A nanobody against a clostridial flagellar protein

The surface that the nanobody covered on its target, a flagellar protein from Clostridia, combined a cysteine-bearing loop near the amino terminus with neighbouring helices rich in glutamate. Basic and nonpolar side chains lay among these acids, and exposed backbone offered partners for hydrogen bonds.

Target sequence, possibly one domain of the protein: MDLRNCPDCGKVFVYNTVNMCPDCRKEEEQEFIKVKEYLYKNPKIGAYDLSEATEVDEGKIVRWVREGRIQGKSFPGIVIPCDRCGKPIPEGRYCGSCSNELARGFSNATKQAEEPSVNIKAKFHTQR

Starting nanobody, 116 residues: QVQLVESGGGLVRTGGSLRLSCAASGSNSRLLTYKWYRQAPGLQREWIATIKRGRRKHYASSVEGRFTGSRENEETVYLYLNNLEPEDTAVYYCEVYSWVYGETYWGQGTQVTVSS

Backbone model:
Amino acid sequence: MDLRNCPDCGKVFVYNTVNMCPDCRKEEEQEFIKVKEYLYKNPKIGAYDLSEATEVDEGKIVRWVREGRIQGKSFPGIVIPCDRCGKPIPEGRYCGSCSNELARGFSNATKQAEEPSVNIKAKFHTQR
Amino acid sequence: QVQLVESGGGLVRTGGSLRLSCAASGSNSRLLTYKWYRQAPGLQREWIATIKRGRRKHYASSVEGRFTGSRENEETVYLYLNNLEPEDTAVYYCEVYSWVYGETYWGQGTQVTVSS
Repeated sequence: MDLRNCPDCGKVFVYNTVNMCPDCRKEEEQEFIKVKEYLYKNPKIGAYDLSEATEVDEGKIVRWVREGRIQGKSFPGIVIPCDRCGKPIPEGRYCGSCSNELARGFSNATKQAEEPSVNIKAKFHTQR
Repeated sequence: QVQLVESGGGLVRTGGSLRLSCAASGSNSRLLTYKWYRQAPGLQREWIATIKRGRRKHYASSVEGRFTGSRENEETVYLYLNNLEPEDTAVYYCEVYSWVYGETYWGQGTQVTVSS
């Protein structure tokens, strides 16, 4: 029996394959339905206003766009932060400049992550 | 960035009640989910309550029915402690996660002491 704290609400639950307690999974399903319904009626809405209108955490909405559960190209008002620098982007994981730097294997010679924590940690990283 | 201050702790007798508060400052208005923890001497920090936006609340079984959380606004939450027992003696902490900064913030805690 694998007991864990739910990352969403903190409750202890029996982990199987999903790292979320059953209550929070049910809540998130209902939240997702509410958000999707509101988006279809308000397709240009931004993530902040959508969060205010639905009472769903903005971070969840952004996560669903990154996961492809919400098609970002259909809802242009929802932008997501670049995982490296935090710049708003319409889709994907990195903005254009960060993608180019990673493709080159580099930001200047200091590029090995092992030394750097310096400026490697993005302030806007939302994964938990 | 985000600073949390807990208050409202104190000394009460068994069966007594207290109201704890958690005040956030230095944030924008995106602090939507608050959690309460407590830590008794010599024990690990224990999750006890979560207060989400709206009326969604979750409680540990050890406090359910006795403790009630409430949210005044995005920067202030309360925890009402009722029917306190000596086993509830602990430092109580609030915690919030900021998805904008990708970090979890904790207050310094407020002491609750329940005497027989």

All structures and binding effects here were predicted by a model, and experiments might show otherwise. Residues were numbered sequentially along each chain, without an antibody numbering scheme.

At the outset, the binder's Lys35, Trp47, Thr50 and His58 gathered around target Cys9. Basic side chains of the binding loops CDR1 and CDR2 paired with the target's acids, and Trp99 of CDR3 lay against a target helix. Each variant was made from, and compared with, the best design so far, called the incumbent.

1. The first variant had asparagine in place of Leu32, a CDR1 residue that had rested against target Asp57. Predicted affinity was much higher, and the variant became the incumbent. Asn32 made no steady target contact, and the binder shifted, losing Lys35's packing against target Cys9 and His58's hydrogen bond to target Glu27. No new contact explained the gain, although removing a greasy side chain from beside a carboxylate may have helped.

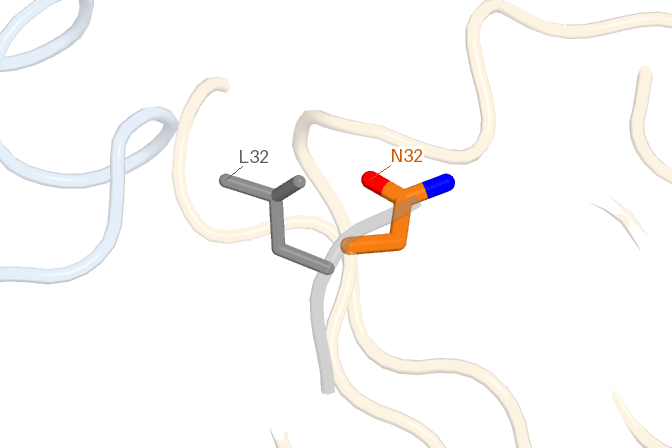
Asparagine (orange) in place of Leu32 (gray), with the old binder laid onto the new pose and no target residue (blue in other close-ups) near enough to draw. These views use one predicted model apiece and draw its polar contacts as dashes; the description keeps to bonds found in a majority of the models.

2. Tyrosine was put in place of Leu31, which had leaned from CDR1 on target Glu58. The variant came out behind in the prediction, and leucine stayed. The ring reached target Glu58, Gly59, Val62 and Pro81, and binder Arg53 gained a salt bridge to that same glutamate. These added contacts did not explain the setback; perhaps the larger side chain fitted awkwardly.

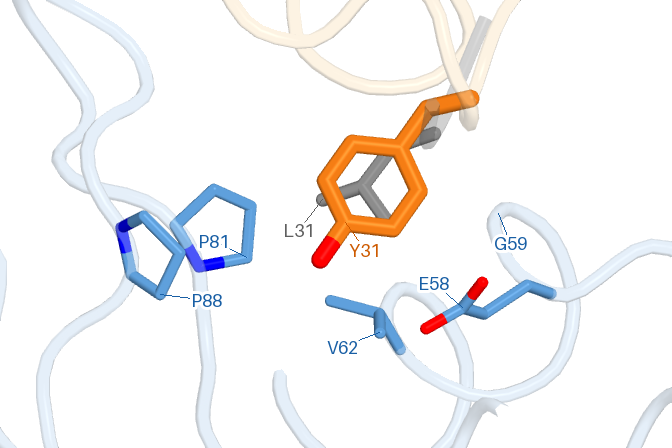
Tyrosine in place of Leu31, with target Glu58, Gly59, Val62 and Pro81.

3. Three swaps came together: tyrosine in place of His58 in CDR2 and, in CDR3, glutamine in place of Trp99 and phenylalanine in place of Tyr101. On the target, the histidine had touched Cys9; the tryptophan Pro7, Asp8, Met20, Gly59 and Lys60; and the old tyrosine Arg66, Asp83 and Arg93. The set was predicted to improve binding and was carried forward. Gln99 hydrogen-bonded to target Asp8 and Asp57 and, through its own backbone, to target Arg63. Phe101 kept its predecessor's partners, Tyr58 grazed target Cys9, and binder Ser27 and Asn28 picked up contacts around target Pro81 to Cys85. An amide plausibly suited the aspartates better than an indole had, but no swap was tested alone.

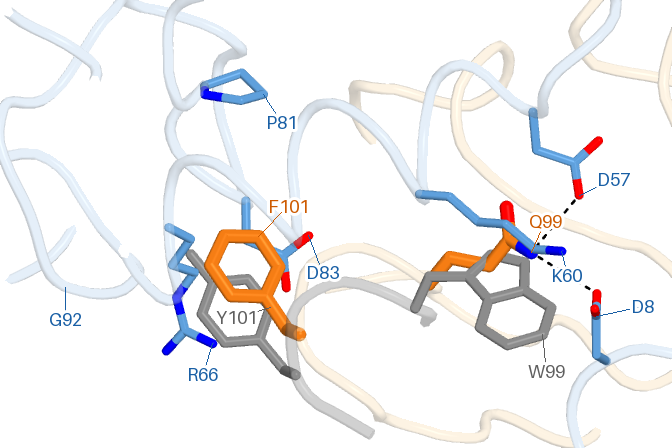
Glutamine in place of Trp99 and phenylalanine in place of Tyr101, with target Asp8, Asp57, Arg66 and Asp83.

4. This variant carried glycine in place of Arg53 and lysine in place of Arg56, both in CDR2, plus arginine in place of Phe101. Arg53 had met target Tyr48 and Glu52, Arg56 target Asp57 and the Glu55 backbone, and Phe101 target Arg66, Asp83 and Arg93. Predicted affinity was lower, so the incumbent stood. In a shifted pose, Gly53 brushed target Asp57, Lys56 paired with target Glu27 and Glu31, and binder Ser27 and Asn28 lost their recent contacts. Arg101 formed a salt bridge to target Asp83 but left both target arginines. Losing the ring's packing was one possible cause.

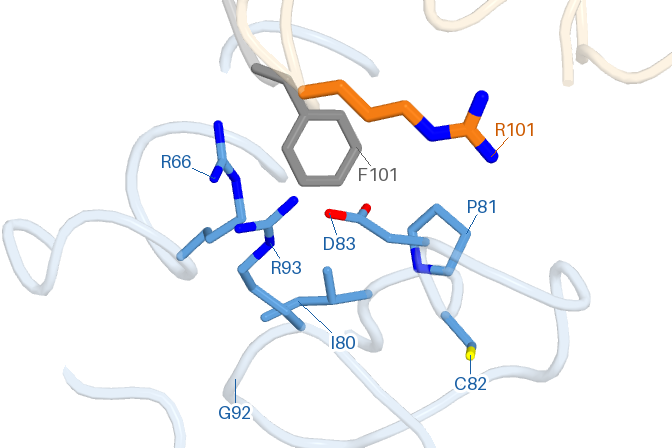
Arginine in place of Phe101, with target Arg66, Asp83 and Arg93.

5. Tyrosine in place of Leu31 was tried on the current incumbent, where the leucine touched target Glu58, Gly59 and Pro81. The swap was predicted to impair binding greatly and was dropped. The ring added target Val62, but binder Ser27, Asn28 and Arg30 lost contacts with target Cys85, Cys82 and Glu58, respectively. Extra bulk here probably disturbed the rest of CDR1.

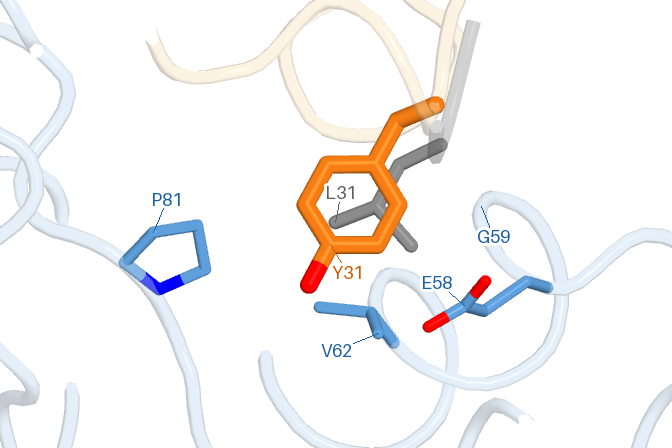
Tyrosine in place of Leu31, beside target Glu58, Gly59, Val62 and Pro81.

6. CDR2 received arginine in place of Lys52 and glycine in place of Arg53. The lysine had formed salt bridges with target Asp8 and Asp57, while Arg53 had lain against target Tyr48 and paired with target Glu52. The variant came out ahead in the prediction and became the incumbent. Arg52 kept both aspartates and added target Glu27 and Glu31, though the like charge of target Lys60 remained close. As the pose moved, binder Arg55 took up target Glu52, Lys35 and Gln99 bonded to the target backbone at Cys6 and Gly59, and binder Ser27 and Asn28 let go. The broad guanidinium group probably suited the acid cluster, and glycine may have let the loop adjust, but their shares could not be separated.

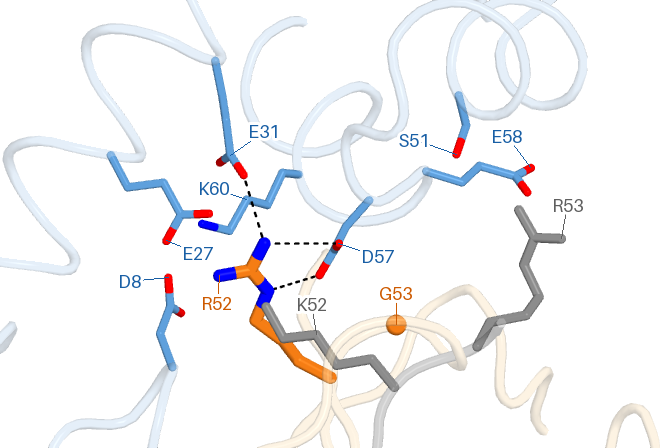
Arginine in place of Lys52 and glycine in place of Arg53, with target Asp8, Glu27, Glu31 and Asp57.

7. Arginine in place of Lys35 was combined with lysine in place of Arg55 and glutamate in place of Arg56. The old residues had bonded, respectively, to the target's Cys6 backbone, Glu52 and Glu27. Predicted affinity was far lower, and none was kept. The binder could not be placed reliably, leaving its new contacts unknown. Repulsion between Glu56 and the target's acids was a reasonable suspect, though either other swap could have contributed.

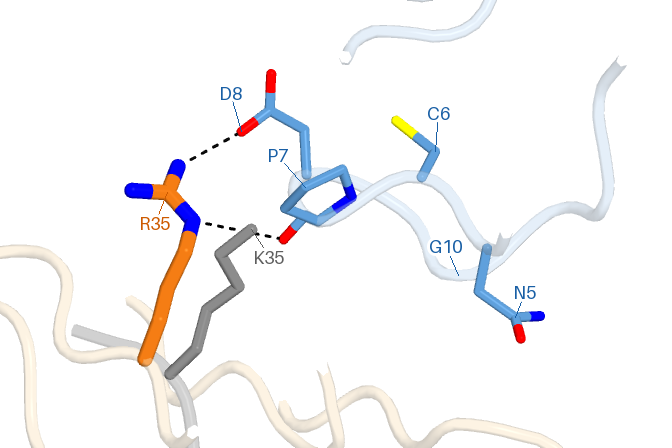
Arginine in place of Lys35, with target Asn5, Cys6, Pro7 and Asp8.

8. In CDR3, arginine went in place of Tyr97, which had no lasting contact with the target. The variant fell far behind in the prediction and was set aside. No dependable pose emerged, and the contacts offered no explanation. The tyrosine may have supported the shape of the binder's own loop.

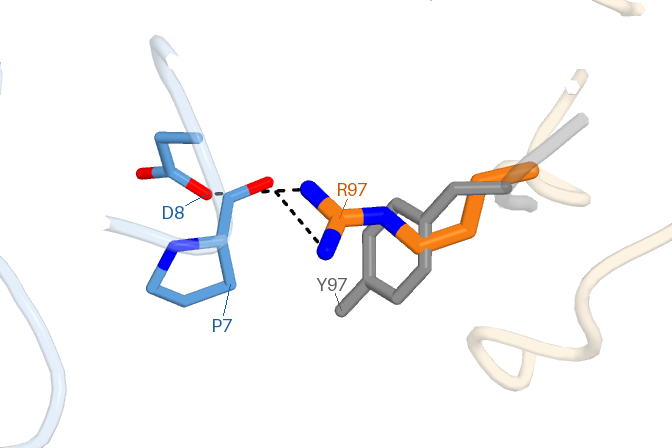
Arginine in place of Tyr97, with target Pro7 and Asp8.

9. Histidine was tried in place of Arg55, the CDR2 residue that paired with target Glu52 and rested on target Glu55. Predicted affinity was essentially unchanged, and arginine was retained. His55 hydrogen-bonded to target Glu52. With a shift in pose, the backbone of binder Gly53 bonded to target Asp57, while Gln99 lost its bond to target Gly59. The gains and losses appeared to cancel.

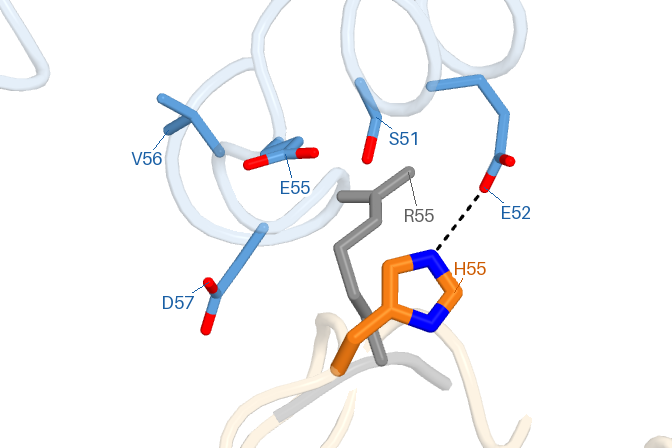
Histidine in place of Arg55, with target Glu52, Glu55 and Asp57.

10. Leucine went in place of Arg52, which had linked CDR2 to target Asp8, Glu27, Glu31 and Asp57. This swap was predicted to impair binding severely, and the incumbent remained. The modelled complex was too uncertain to read. Leucine could form no salt bridges, and it presumably left the clustered carboxylates facing a hydrocarbon where their countercharge had been.

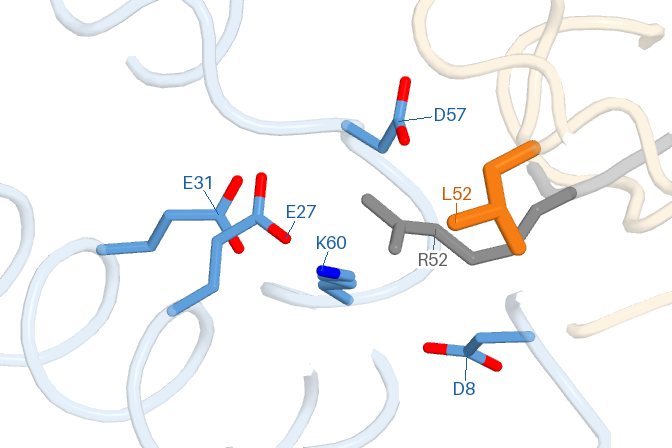
Leucine in place of Arg52, with target Asp8, Glu27, Glu31, Asp57 and Lys60.

11. The next variant had tyrosine in place of Gly26, a CDR1 residue that only skimmed target Asp83 and Arg84. It came out about level in the prediction and was not adopted. Tyr26 lay against target Arg84, Tyr94 and Leu102, and its backbone hydrogen-bonded to that target tyrosine. Why this brought no benefit was unclear; giving up glycine's flexibility may have offset the packing.

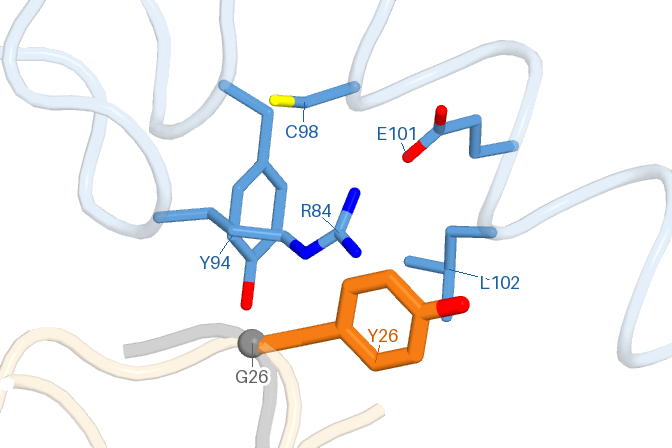
Tyrosine in place of Gly26, with target Arg84, Tyr94 and Leu102, the old binder laid onto the new pose.

12. Lysine in place of Arg56 accompanied two reversions, tryptophan in place of Gln99 and tyrosine in place of Phe101. Arg56 had paired with target Glu27, Gln99 had hydrogen-bonded to target Asp57, Gly59 and Arg63, and Phe101 had covered target Arg66, Asp83 and Arg93. Together the swaps were predicted to impair binding, and they were discarded. The pose shifted, with Lys56 reaching target Glu31 as well and Tyr101 losing target Arg93. Trp99 packed broadly but made none of the glutamine's hydrogen bonds, a plausible though unisolated cause.

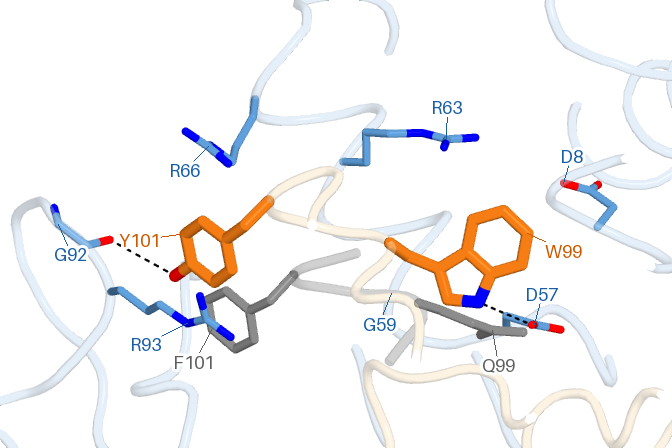
Tryptophan in place of Gln99 and tyrosine in place of Phe101, with target Asp57, Gly59, Arg63, Arg66 and Arg93.

13. Aspartate was put in place of Phe101, whose ring had lain against target Arg66, Asp83 and Arg93. Predicted affinity was much lower, so phenylalanine stayed. No trustworthy pose was found. Although the nearby arginines might have welcomed an acid, the patch seemed to prefer a broad, flat ring, and target Asp83 may have repelled the new charge.

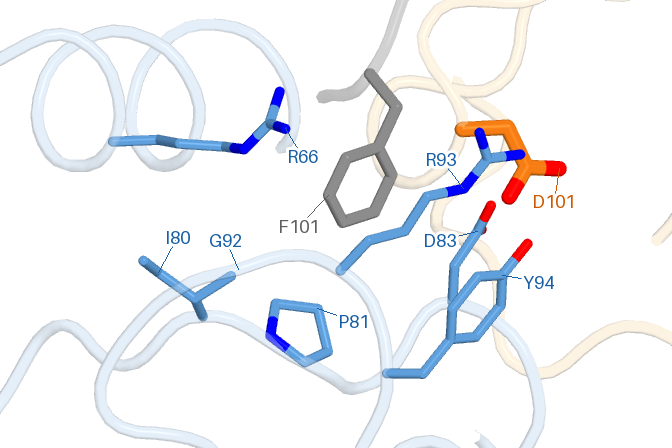
Aspartate in place of Phe101, laid onto the earlier design's pose, with target Arg66, Asp83 and Arg93.

14. This variant combined proline in place of Gly53, lysine in place of Arg56 and arginine in place of Phe101. The glycine had grazed target Asp57, Arg56 had paired with target Glu27, and the ring had met target Arg66, Asp83 and Arg93. The prediction put it far behind the incumbent, which stood. Pro53 packed against target Asp57 and Lys56 paired with target Glu27 and Glu31, but Arg101 scarcely reached the target. The shifted binder also lost Arg55's salt bridge and Gln99's bond to target Gly59. A stiffer CDR2 and the missing ring could both have mattered.

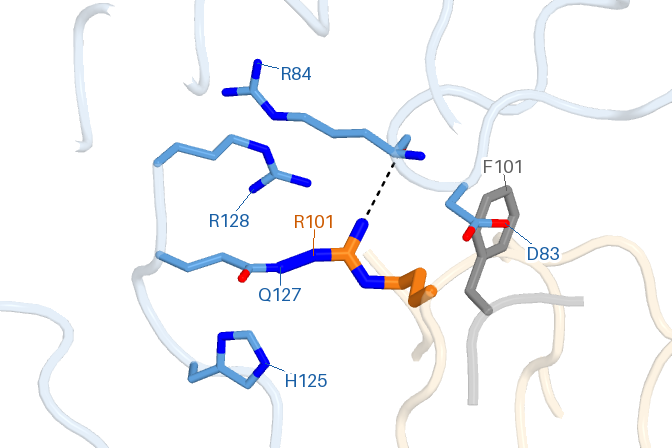
Arginine in place of Phe101, with target Asp83 and Arg84, the old binder laid onto the new pose.

15. Phenylalanine in place of Leu31 came with two CDR3 swaps, glutamate in place of Gln99 and valine in place of Glu103. Leu31 had touched target Glu58 and Gly59, Gln99 had bonded to target Asp57, Gly59 and Arg63, and Glu103 had paired with target Arg93. The combination was predicted to impair binding sharply and went no further. Its pose was unresolved. Crowding in CDR1, an acid beside target Asp57 and a lost salt bridge were all possible reasons.

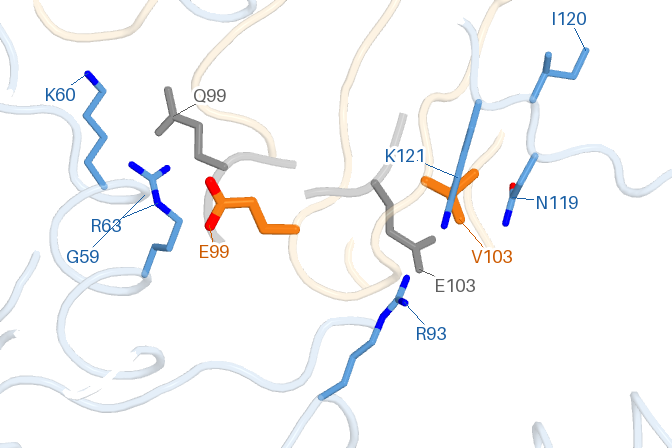
Glutamate in place of Gln99 and valine in place of Glu103, laid onto the earlier design's pose, with target Gly59, Arg63 and Arg93.

16. Within CDR2, alanine went in place of Gly53, glutamine in place of Arg55 and lysine in place of Tyr58. Their target partners had been, respectively, Asp57 (faintly), Glu52 with Glu55, and Cys9. With far lower predicted affinity, the variant was passed over. It gave no reliable structure to inspect. The loop may have suffered from losing flexibility, a salt bridge or the ring against the cysteine.

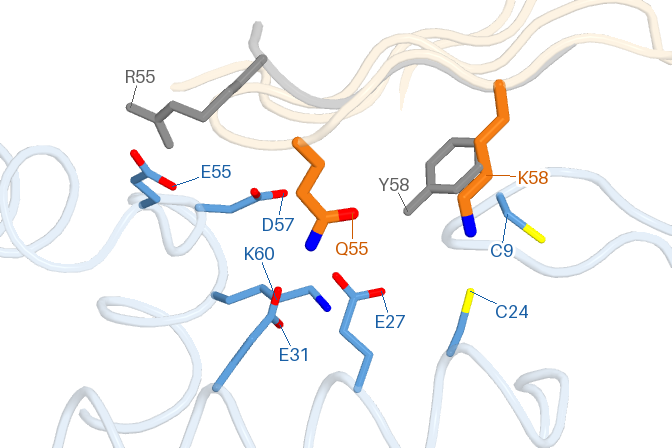
Glutamine in place of Arg55 and lysine in place of Tyr58, laid onto the earlier design's pose, with target Cys9, Glu27 and Glu55.

17. Each binding loop took one swap: histidine in place of Leu31, glycine in place of Arg55 and histidine in place of Tyr105. Leu31 had rested on target Glu58 and Gly59, Arg55 had paired with target Glu52, and Tyr105 had hydrogen-bonded to target Arg93. The variant came out far behind in the prediction and was not kept. Its placement on the target was uncertain. Several separate contacts may have weakened at once, but no single swap could be blamed.

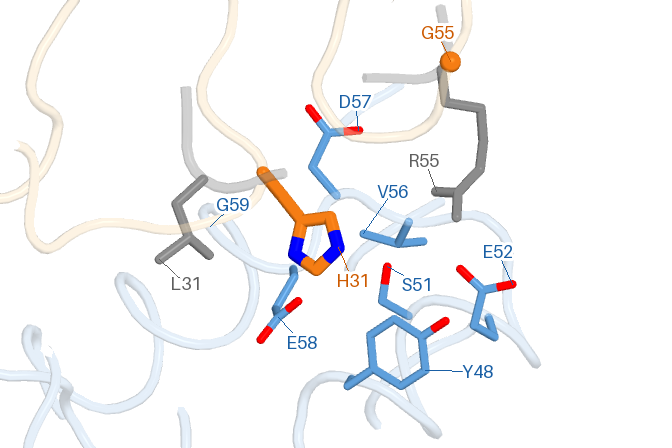
Histidine in place of Leu31 and glycine in place of Arg55, laid onto the earlier design's pose, with target Glu52, Glu58 and Gly59.

18. Isoleucine was tried in place of Thr33, a CDR1 residue in glancing contact with target Pro7 and Asp8. Binding was predicted to stay about the same, and threonine remained. Ile33 settled against target Asp8 and, in a shifted pose, binder Tyr97 reached target Pro7. Binder Lys35 moved its hydrogen bond along the target backbone from Cys6 to Pro7, while Gln99 lost its bond to target Gly59. The extra packing apparently just balanced the loss.

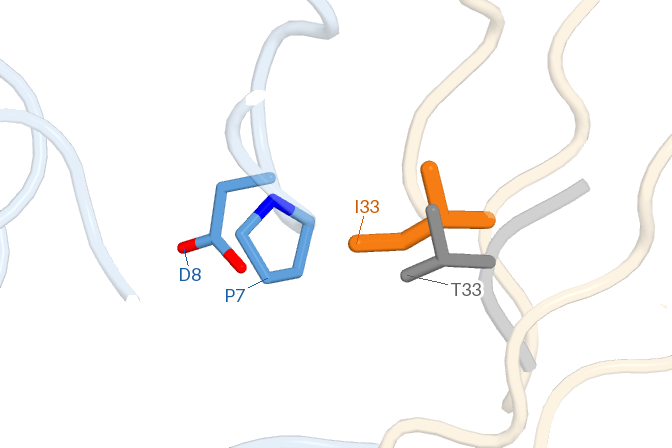
Isoleucine in place of Thr33, with target Pro7 and Asp8.

The best design overall was variant 6, whose predicted affinity was far higher than the starting nanobody's and whose interface was modelled with confidence. It carried the new residues Asn32, Arg52, Gly53, Tyr58, Gln99 and Phe101.

Final sequence: QVQLVESGGGLVRTGGSLRLSCAASGSNSRLNTYKWYRQAPGLQREWIATIRGGRRKYYASSVEGRFTGSRENEETVYLYLNNLEPEDTAVYYCEVYSQVFGETYWGQGTQVTVSS

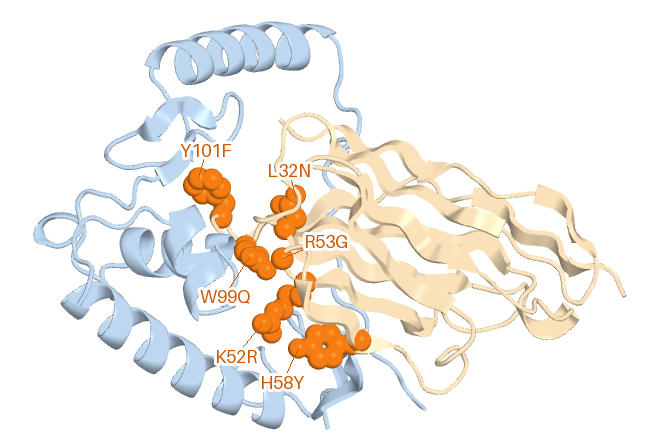
The whole final complex, with the target pale blue, the binder pale orange and side chains that differ from the start as orange spheres.

The predictions favored a binder that met the target's acids with a basic CDR2. Arg52 was central, pairing with target Asp8, Glu27, Glu31 and Asp57, with support from binder Arg56 and from Arg55, where histidine served about equally. In CDR3 they favored an aromatic ring at 101 against target Arg66, Asp83 and Arg93 and, judging only from combined swaps, a neutral hydrogen-bonding glutamine at 99. Binder Glu103 and Tyr105 held target Arg93, and Arg30 paired with target Glu58, while the binder's Lys35, Tyr37, Trp47, Thr50 and Tyr58 covered the target's amino-terminal cysteine loop and its flanks.

In CDR1, the predictions preferred asparagine to leucine at 32 and leucine to tyrosine at 31. They also argued against leucine at binder position 52, aspartate at 101 and arginine at 97, even though the tyrosine there made no steady target contact. Added packing at binder positions 26 and 33 brought no predicted gain, so the chemistry of a contact appeared to matter more than its extent.